# Single-residue changes in a minibinder against a PadR family regulator

The target is a PadR family transcriptional regulator from Eubacteriales, or possibly one domain of it.

Target sequence: MSISSKPTNVQRSGTINGMRENMKKATTEMLVLFLLKQRSMYAYEMIREMARLSDGVFQFNTLYLAIYRLQGHGYVAENEKVITENNRTRVYFSITEEGLVYLQEITKEYRLITNTIDKMLQLDGAIYEEDAL

Starting 63-residue minibinder: MTLEEILELVFELLDQADATEMNRIIARNPGDEERIDREGDAASDAFDEIYRALVALFKELDQ

Structure prediction before any mutation:
């Protein structure tokens, strides 16, 4: 399998893949918080659950930046450490009280935005013709 | 470039390295979900250690 050596944002505009990547990027933090509201998870567990719950539509490969930002805002914290079979430390992340409030707010905003966009798209061909019906 | 901007670039690169390793694991274990999960966990543990070390280092530099 060949992996592109070009910057990831070179073909972002005007392509289906670019539109998909922008939507993933815009929703990554919300979906991470949603998973951590359900239970504490380690990073790979979140990637695995995201793919499973979305039936493969959301295959996130960019979680460390999101986790870092959410930790910096105080919405996510490191919880428990577990020693793995390979003698490495696995750290579980959890949502904080502030994170729960933020998740409720951004979920409400997301629903407002997506409903608004859907309503706008339903006006296709009917914006400027008062008697088109 | 600020320290925060550098941190974000480093974490983007870490995410890309993680994604690259996962793609390799999947490609060499077609259809073997249990082995993919096991190898993915092991690879992710290494990336988690790098993540935590970078966060700790940059917090120290920012203080």
């Amino acid at each position: 399998m060949s992996i592109s050596s070009k910057p990831t944002n070179v073909q972002r505009s005007g392509t289906i893949n670019g539109m998909r990547e922008n939507m993933k990027k815009a929703t990554t933090e919300m979906l991470v918080l949603f998973l951590l509201k359900q239970r504490s998870m380690y990073a790979y567990e979140m990637i695995r659950e995201m793919a499973r719950l979305s039936d493969g539509v959301f295959q996130f490969n960019t979680l460390y930046l999101a986790i870092y930002r959410l930790q910096g805002h105080g919405y996510v914290a490191e919880n428990e450490k577990v020693i793995t079979e390979n003698n490495r430390t696995r750290v579980y992340f959890s949502i904080t009280e502030e994170g729960l409030v933020y998740l409720q707010e951004i979920t409400k905003e997301y629903r407002l935005i997506t409903n608004t966009i859907d309503k706008m798209l339903q006006l296709d061909g009917a914006i400027y013709e008062e008697d088109a019906l | 470039m600020t320290l925060e901007e550098i941190l974000e670039l480093v974490f983007e690169l870490l995410d890309q390295a993680d994604a690259t390793e996962m793609n390799r694991i999947i490609a060499r274990n077609p259809g073997d979900e249990e082995r993919i999960d096991r190898e993915g966990d092991a690879a992710s543990d290494a990336f988690d250690e790098i993540y935590r070390a970078l966060v700790a280092l940059f917090k120290e530099l920012d203080q």

The site on the target spans helical residues around Y44 and from L63 to Q71, neighboring loops, and strand residues including R90, V91 and F93. All structures and binding changes described here come from computation, with no laboratory measurement. Each round makes one change to the template, the best design up to that point.

## 1. E to P at position 49

E49, in the binder's second helix, forms a salt bridge with target R88. Modeling suggests that the binder loses affinity with proline here, and the template stands. The variant cannot be placed reliably on the target. Proline removes the charge and probably disturbs the helix.

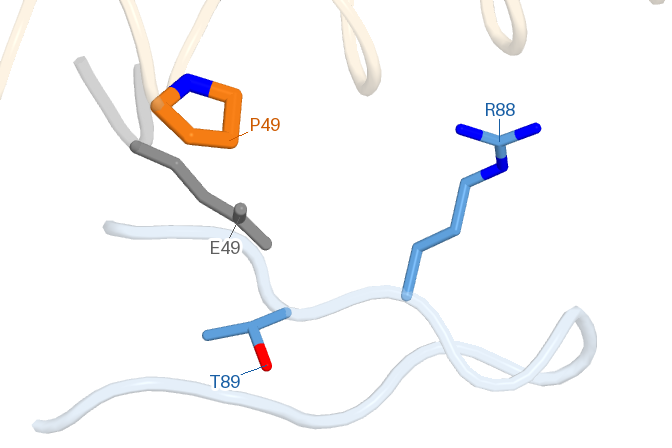
E to P at position 49 near target R88 and T89, with the old side chain gray, the new one orange and target residues blue. Here and below, any dashes link polar atoms that lie close in one sampled model; the description keeps to bonds found in a majority of the models.

## 2. L to F at position 14

L14, in the binder's first helix, rests against target Y64. Judged against the template, the variant's predicted hold is looser, so leucine stays. No dependable bound arrangement emerges, though the larger ring may crowd Y64.

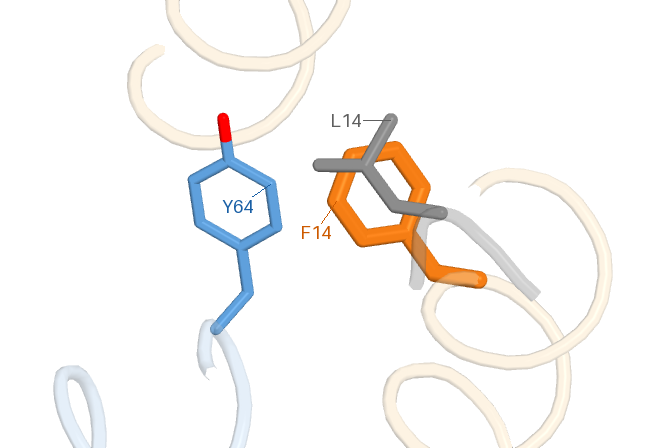
L to F at position 14, with target Y64.

## 3. D to E at position 37

Binder D37, in the second helix, hydrogen-bonds to target Y44. The change is expected to leave affinity intact and is not carried forward. E37 instead forms a salt bridge with target R48, while binder E4 loses its hydrogen bond to target Y68. The gains and losses may cancel.

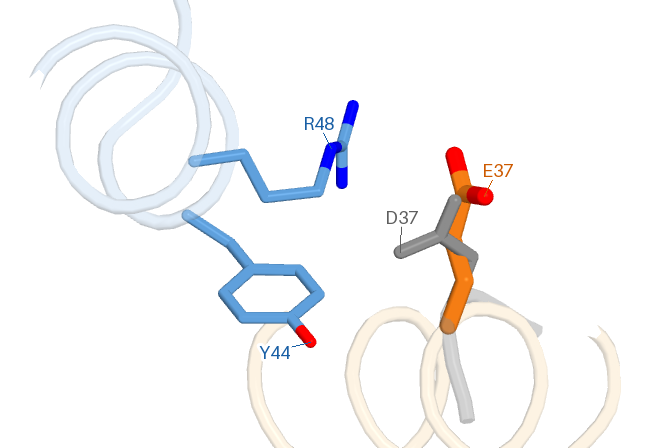
D to E at position 37, with target Y44 and R48.

## 4. E to D at position 4

Binder E4, early in the first helix, lies against target Y68 and hydrogen-bonds to it. Modeling suggests a gain in affinity, and D4 enters the template. The shorter side chain makes no consistent contact with the target in this model, so the contacts do not explain the gain.

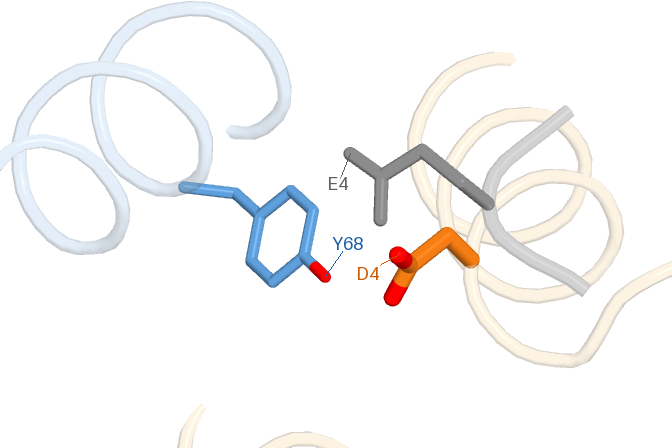
E to D at position 4, with target Y68.

## 5. D to T at position 48

Binder D48, in the second helix, hydrogen-bonds to target Y64 through both backbone and side chain. The variant's predicted hold is much firmer than the template's, and T48 is carried forward.

Threonine keeps both bonds and adds packing against target V91 and F93. Its methyl group and lack of charge probably suit this nonpolar patch. Elsewhere, binder M22 and S44 gain interactions with target Y44, while binder D41 and D45 give up some of their contacts.

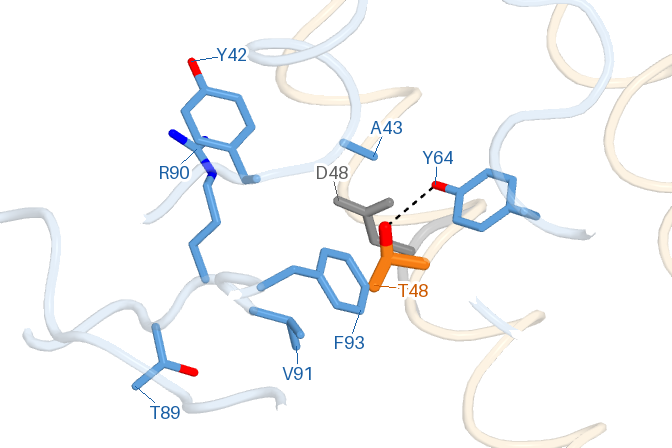
D to T at position 48, with target residues including Y64, V91 and F93.

## 6. D to A at position 15

Binder D15, in the first helix, sits against target N61 through Y64 and hydrogen-bonds to the backbone of L63, Y64 and L65. Alanine is expected to lower affinity sharply, so D15 stays. A15 only grazes this segment. Aspartate likely caps the exposed backbone NH groups at the start of the target helix, which a methyl group cannot do.

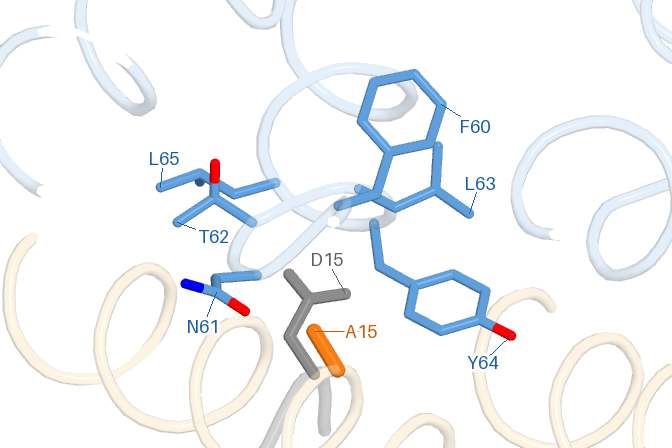
D to A at position 15, with target F60 through L65.

## 7. F to L at position 11

Binder F11, in the first helix, contacts target L65 and Y68. Modeling suggests that the binder gains affinity, and L11 joins the template. Leucine touches the same two residues, and binder D41 and Y51 lose some packing. The contacts offer no clear explanation, although leucine may fit the space more easily.

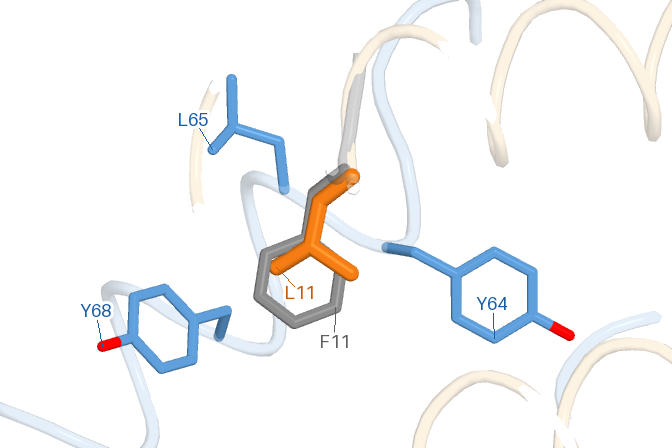
F to L at position 11, with target Y64, L65 and Y68.

## 8. D to V at position 15

Binder D15 bonds to the target backbone from L63 to L65. Judged against the template, the valine variant's predicted hold is far looser, and it is set aside. Its position on the target is uncertain. The branched, nonpolar side chain cannot accept hydrogen bonds, which probably accounts for the loss.

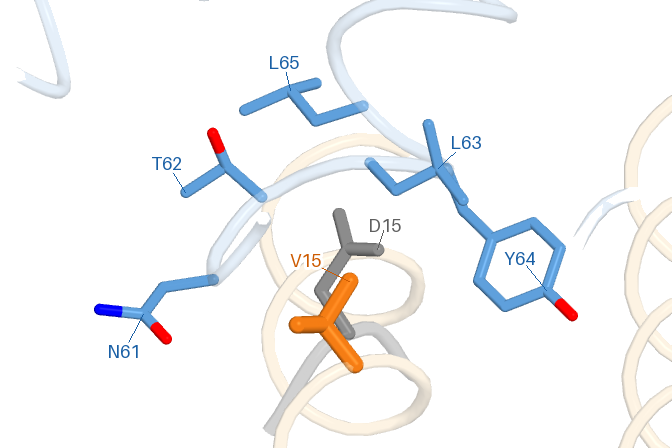
D to V at position 15, with target N61 through L65.

## 9. D to E at position 37

In the current template, binder D37 both touches and hydrogen-bonds to target Y44. Glutamate is again expected to leave affinity about the same, and D37 remains. This time E37 merely brushes target Y44 and R48, suggesting that the hydrogen bond is dispensable.

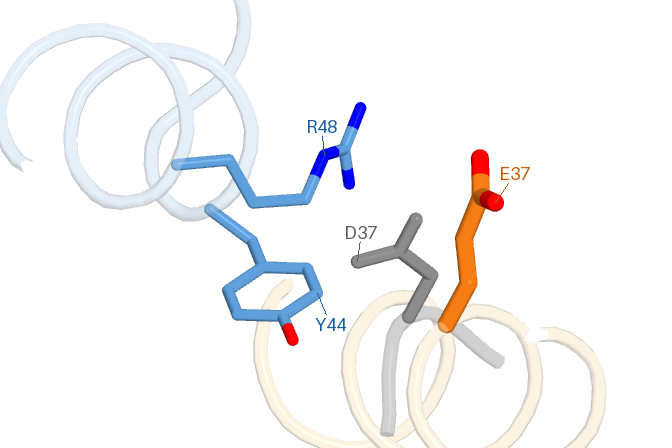
D to E at position 37, with target Y44 and R48.

## 10. D to E at position 41

Binder D41, in the second helix, hydrogen-bonds to target Y42 and forms a salt bridge with target R48. Modeling suggests that the binder retains its affinity, and the template is unchanged. E41 keeps the bond to Y42, touches target Y44 and moves its salt bridge to target R90. One arginine partner appears to serve as well as the other.

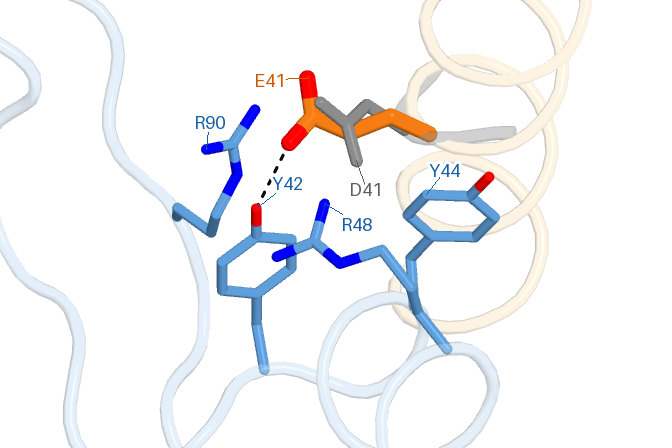
D to E at position 41, with target Y42, Y44, R48 and R90.

## 11. D to E at position 4

Binder D4 hydrogen-bonds to target Y68 in the current template, and this change restores the starting residue. The predicted hold is neither firmer nor looser, so D4 stays. E4 keeps the bond and also leans on Y68. The advantage of aspartate in round 4 may depend on the rest of the sequence.

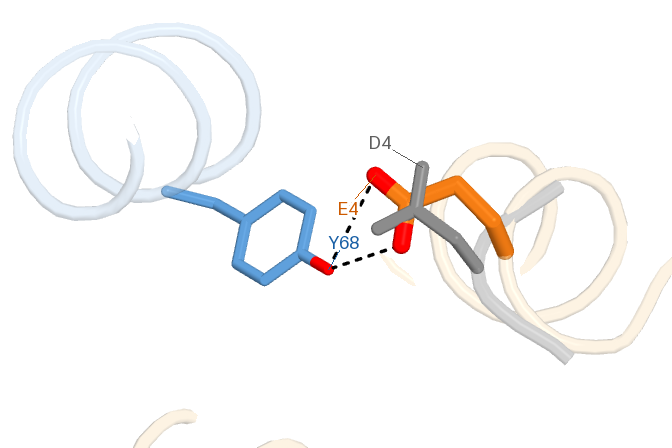
D to E at position 4, with target Y68.

## 12. T to Q at position 48

Binder T48 bonds to target Y64 and nestles against target V91 and F93. Glutamine is expected to lower affinity greatly, and T48 is retained. Q48 touches V91 and bonds to its backbone, but loses the F93 contact and the side-chain bond to Y64. It is probably too long to fit as threonine does.

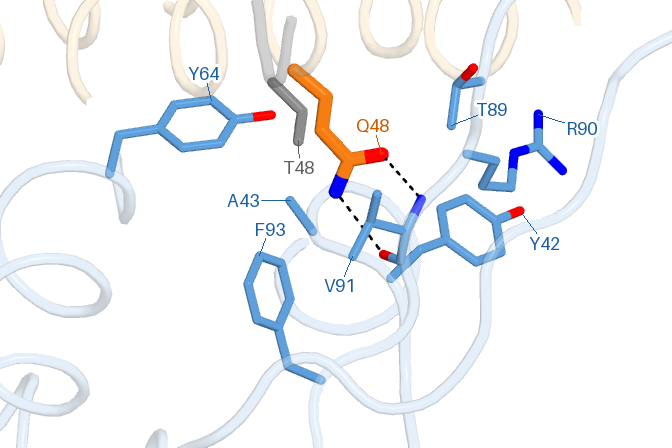
T to Q at position 48, with target residues including Y64, V91 and F93.

## 13. D to W at position 15

Binder D15 engages the backbone of target L63, Y64 and L65. Modeling suggests that the binder loses affinity with tryptophan, and the template stands. W15 spreads over target I47 and F60 through Y64 and bonds to the N61 backbone, while binder T48 loses its bonds to Y64. The added packing may partly offset the missing aspartate bonds.

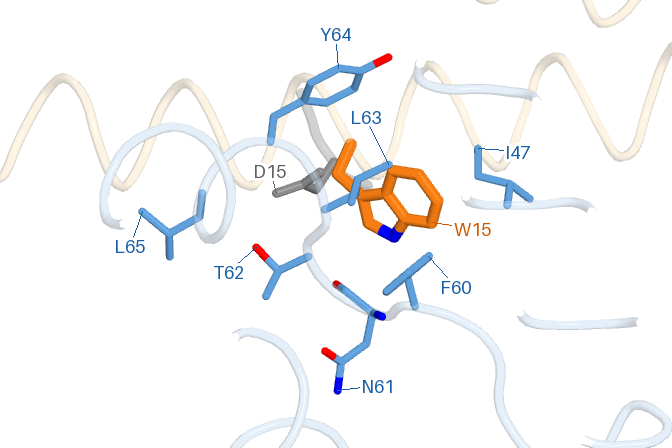
D to W at position 15, with target I47 and F60 through L65.

## 14. L to V at position 11

Binder L11 lies against target L65 and Y68. The variant's predicted hold matches the template's, and L11 is kept. V11 retains L65 and trades Y68 for target Y64, which suggests that this surface accepts more than one aliphatic shape.

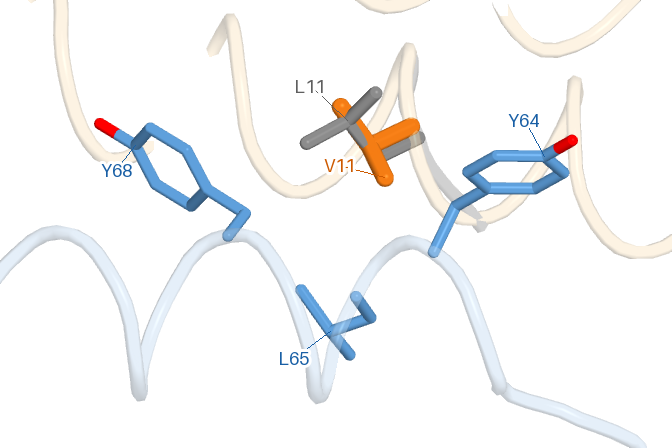
L to V at position 11, with target Y64, L65 and Y68.

## 15. S to T at position 44

Binder S44, in the second helix, touches target Y44 and hydrogen-bonds to its backbone. Threonine is expected to lower affinity and is not adopted. T44 contacts target A43 and Y44 and bonds through its own backbone to target Y64, but the bond to Y44 disappears and salt bridges elsewhere shift or break. Branching close to the backbone may fit poorly here.

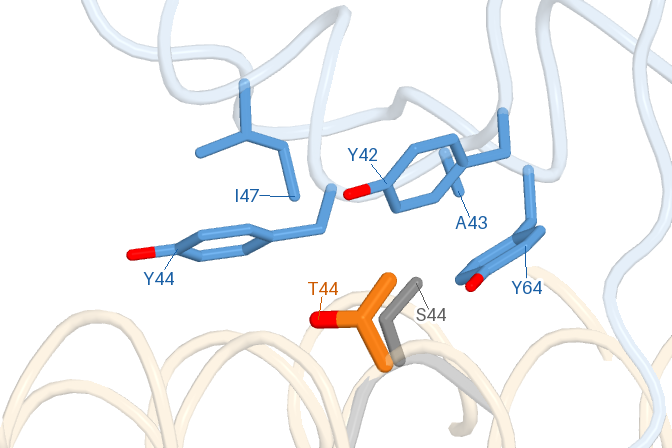
S to T at position 44, with target residues including A43, Y44 and Y64.

## 16. D to R at position 15

Binder D15 holds its negative charge against the backbone of target L63 through L65. Modeling suggests a large loss of affinity with arginine, so D15 remains. R15 reaches only target N61 and T62, bonding to the N61 backbone, and binder L11 and E12 lose contact with target L65. A long, positive side chain is probably a poor match for backbone NH groups.

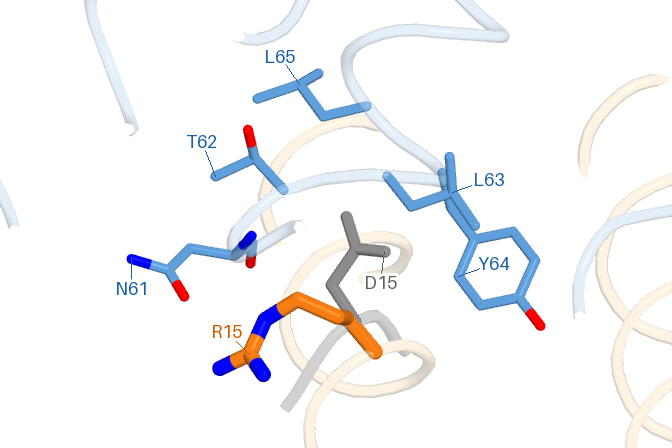
D to R at position 15, with target N61 through L65.

## 17. S to H at position 44

Binder S44 sits against target Y44, bonded to its backbone. Judged against the template, the histidine variant's predicted hold is about equal, and serine stays. H44 lacks that bond but packs against target A43, Y44 and I47. This broader contact may compensate in a way that threonine's does not.

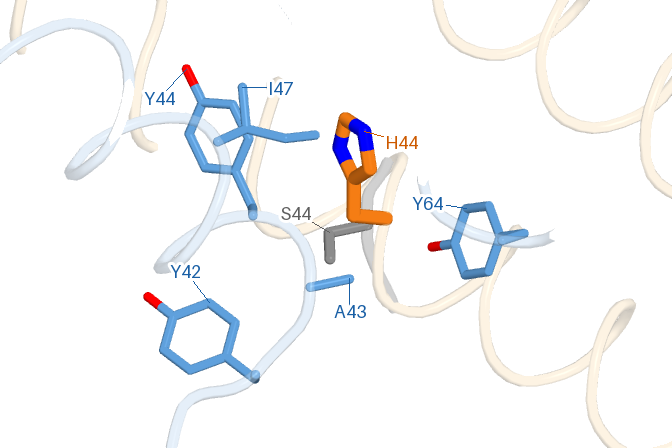
S to H at position 44, with target residues including A43, Y44 and I47.

## 18. F to M at position 47

Binder F47, in the second helix, rests on target Y64. Methionine is expected to leave affinity intact, and the template keeps F47. M47 also covers Y64, so nonpolar contact seems sufficient without an aromatic ring.

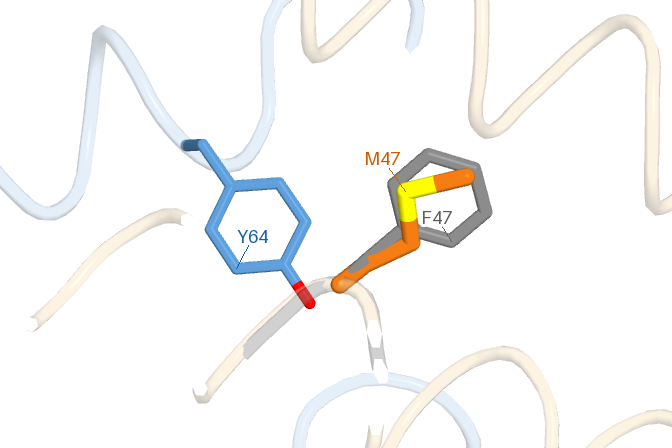
F to M at position 47, with target Y64.

## What the target asks of a binder

The best design carries E to D at position 4, F to L at position 11 and D to T at position 48. Its interface is modeled with confidence, and its predicted binding is far better than that of the starting design.

Final sequence: MTLDEILELVLELLDQADATEMNRIIARNPGDEERIDREGDAASDAFTEIYRALVALFKELDQ

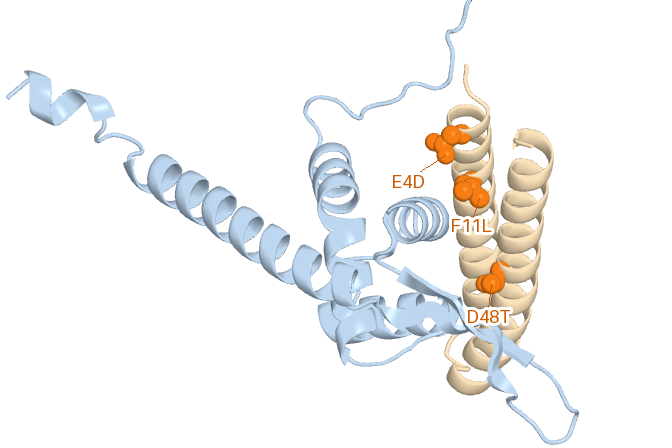
The final complex, with the target pale blue, the binder pale orange and side chains that differ from the start as orange spheres.

The predictions favor a binder anchored around target Y64 by two short side chains. Aspartate at position 15 meets the backbone at the start of the target helix. Threonine at position 48 bonds to Y64 while packing against target V91 and F93.

Nearby, they favor leucine or valine over phenylalanine at binder position 11 and leucine at 14, and accept phenylalanine or methionine at 47. Serine or histidine suits position 44, and either acidic residue serves at 37 and 41. Aspartate at position 4 is preferred in the starting sequence but ties with glutamate in the final one.

Above all, the predictions argue against replacing binder D15, where alanine, valine, arginine and, less severely, tryptophan all fall short, and against glutamine or aspartate at position 48. They also disfavor phenylalanine at 14, threonine at 44 and proline within the helix at 49.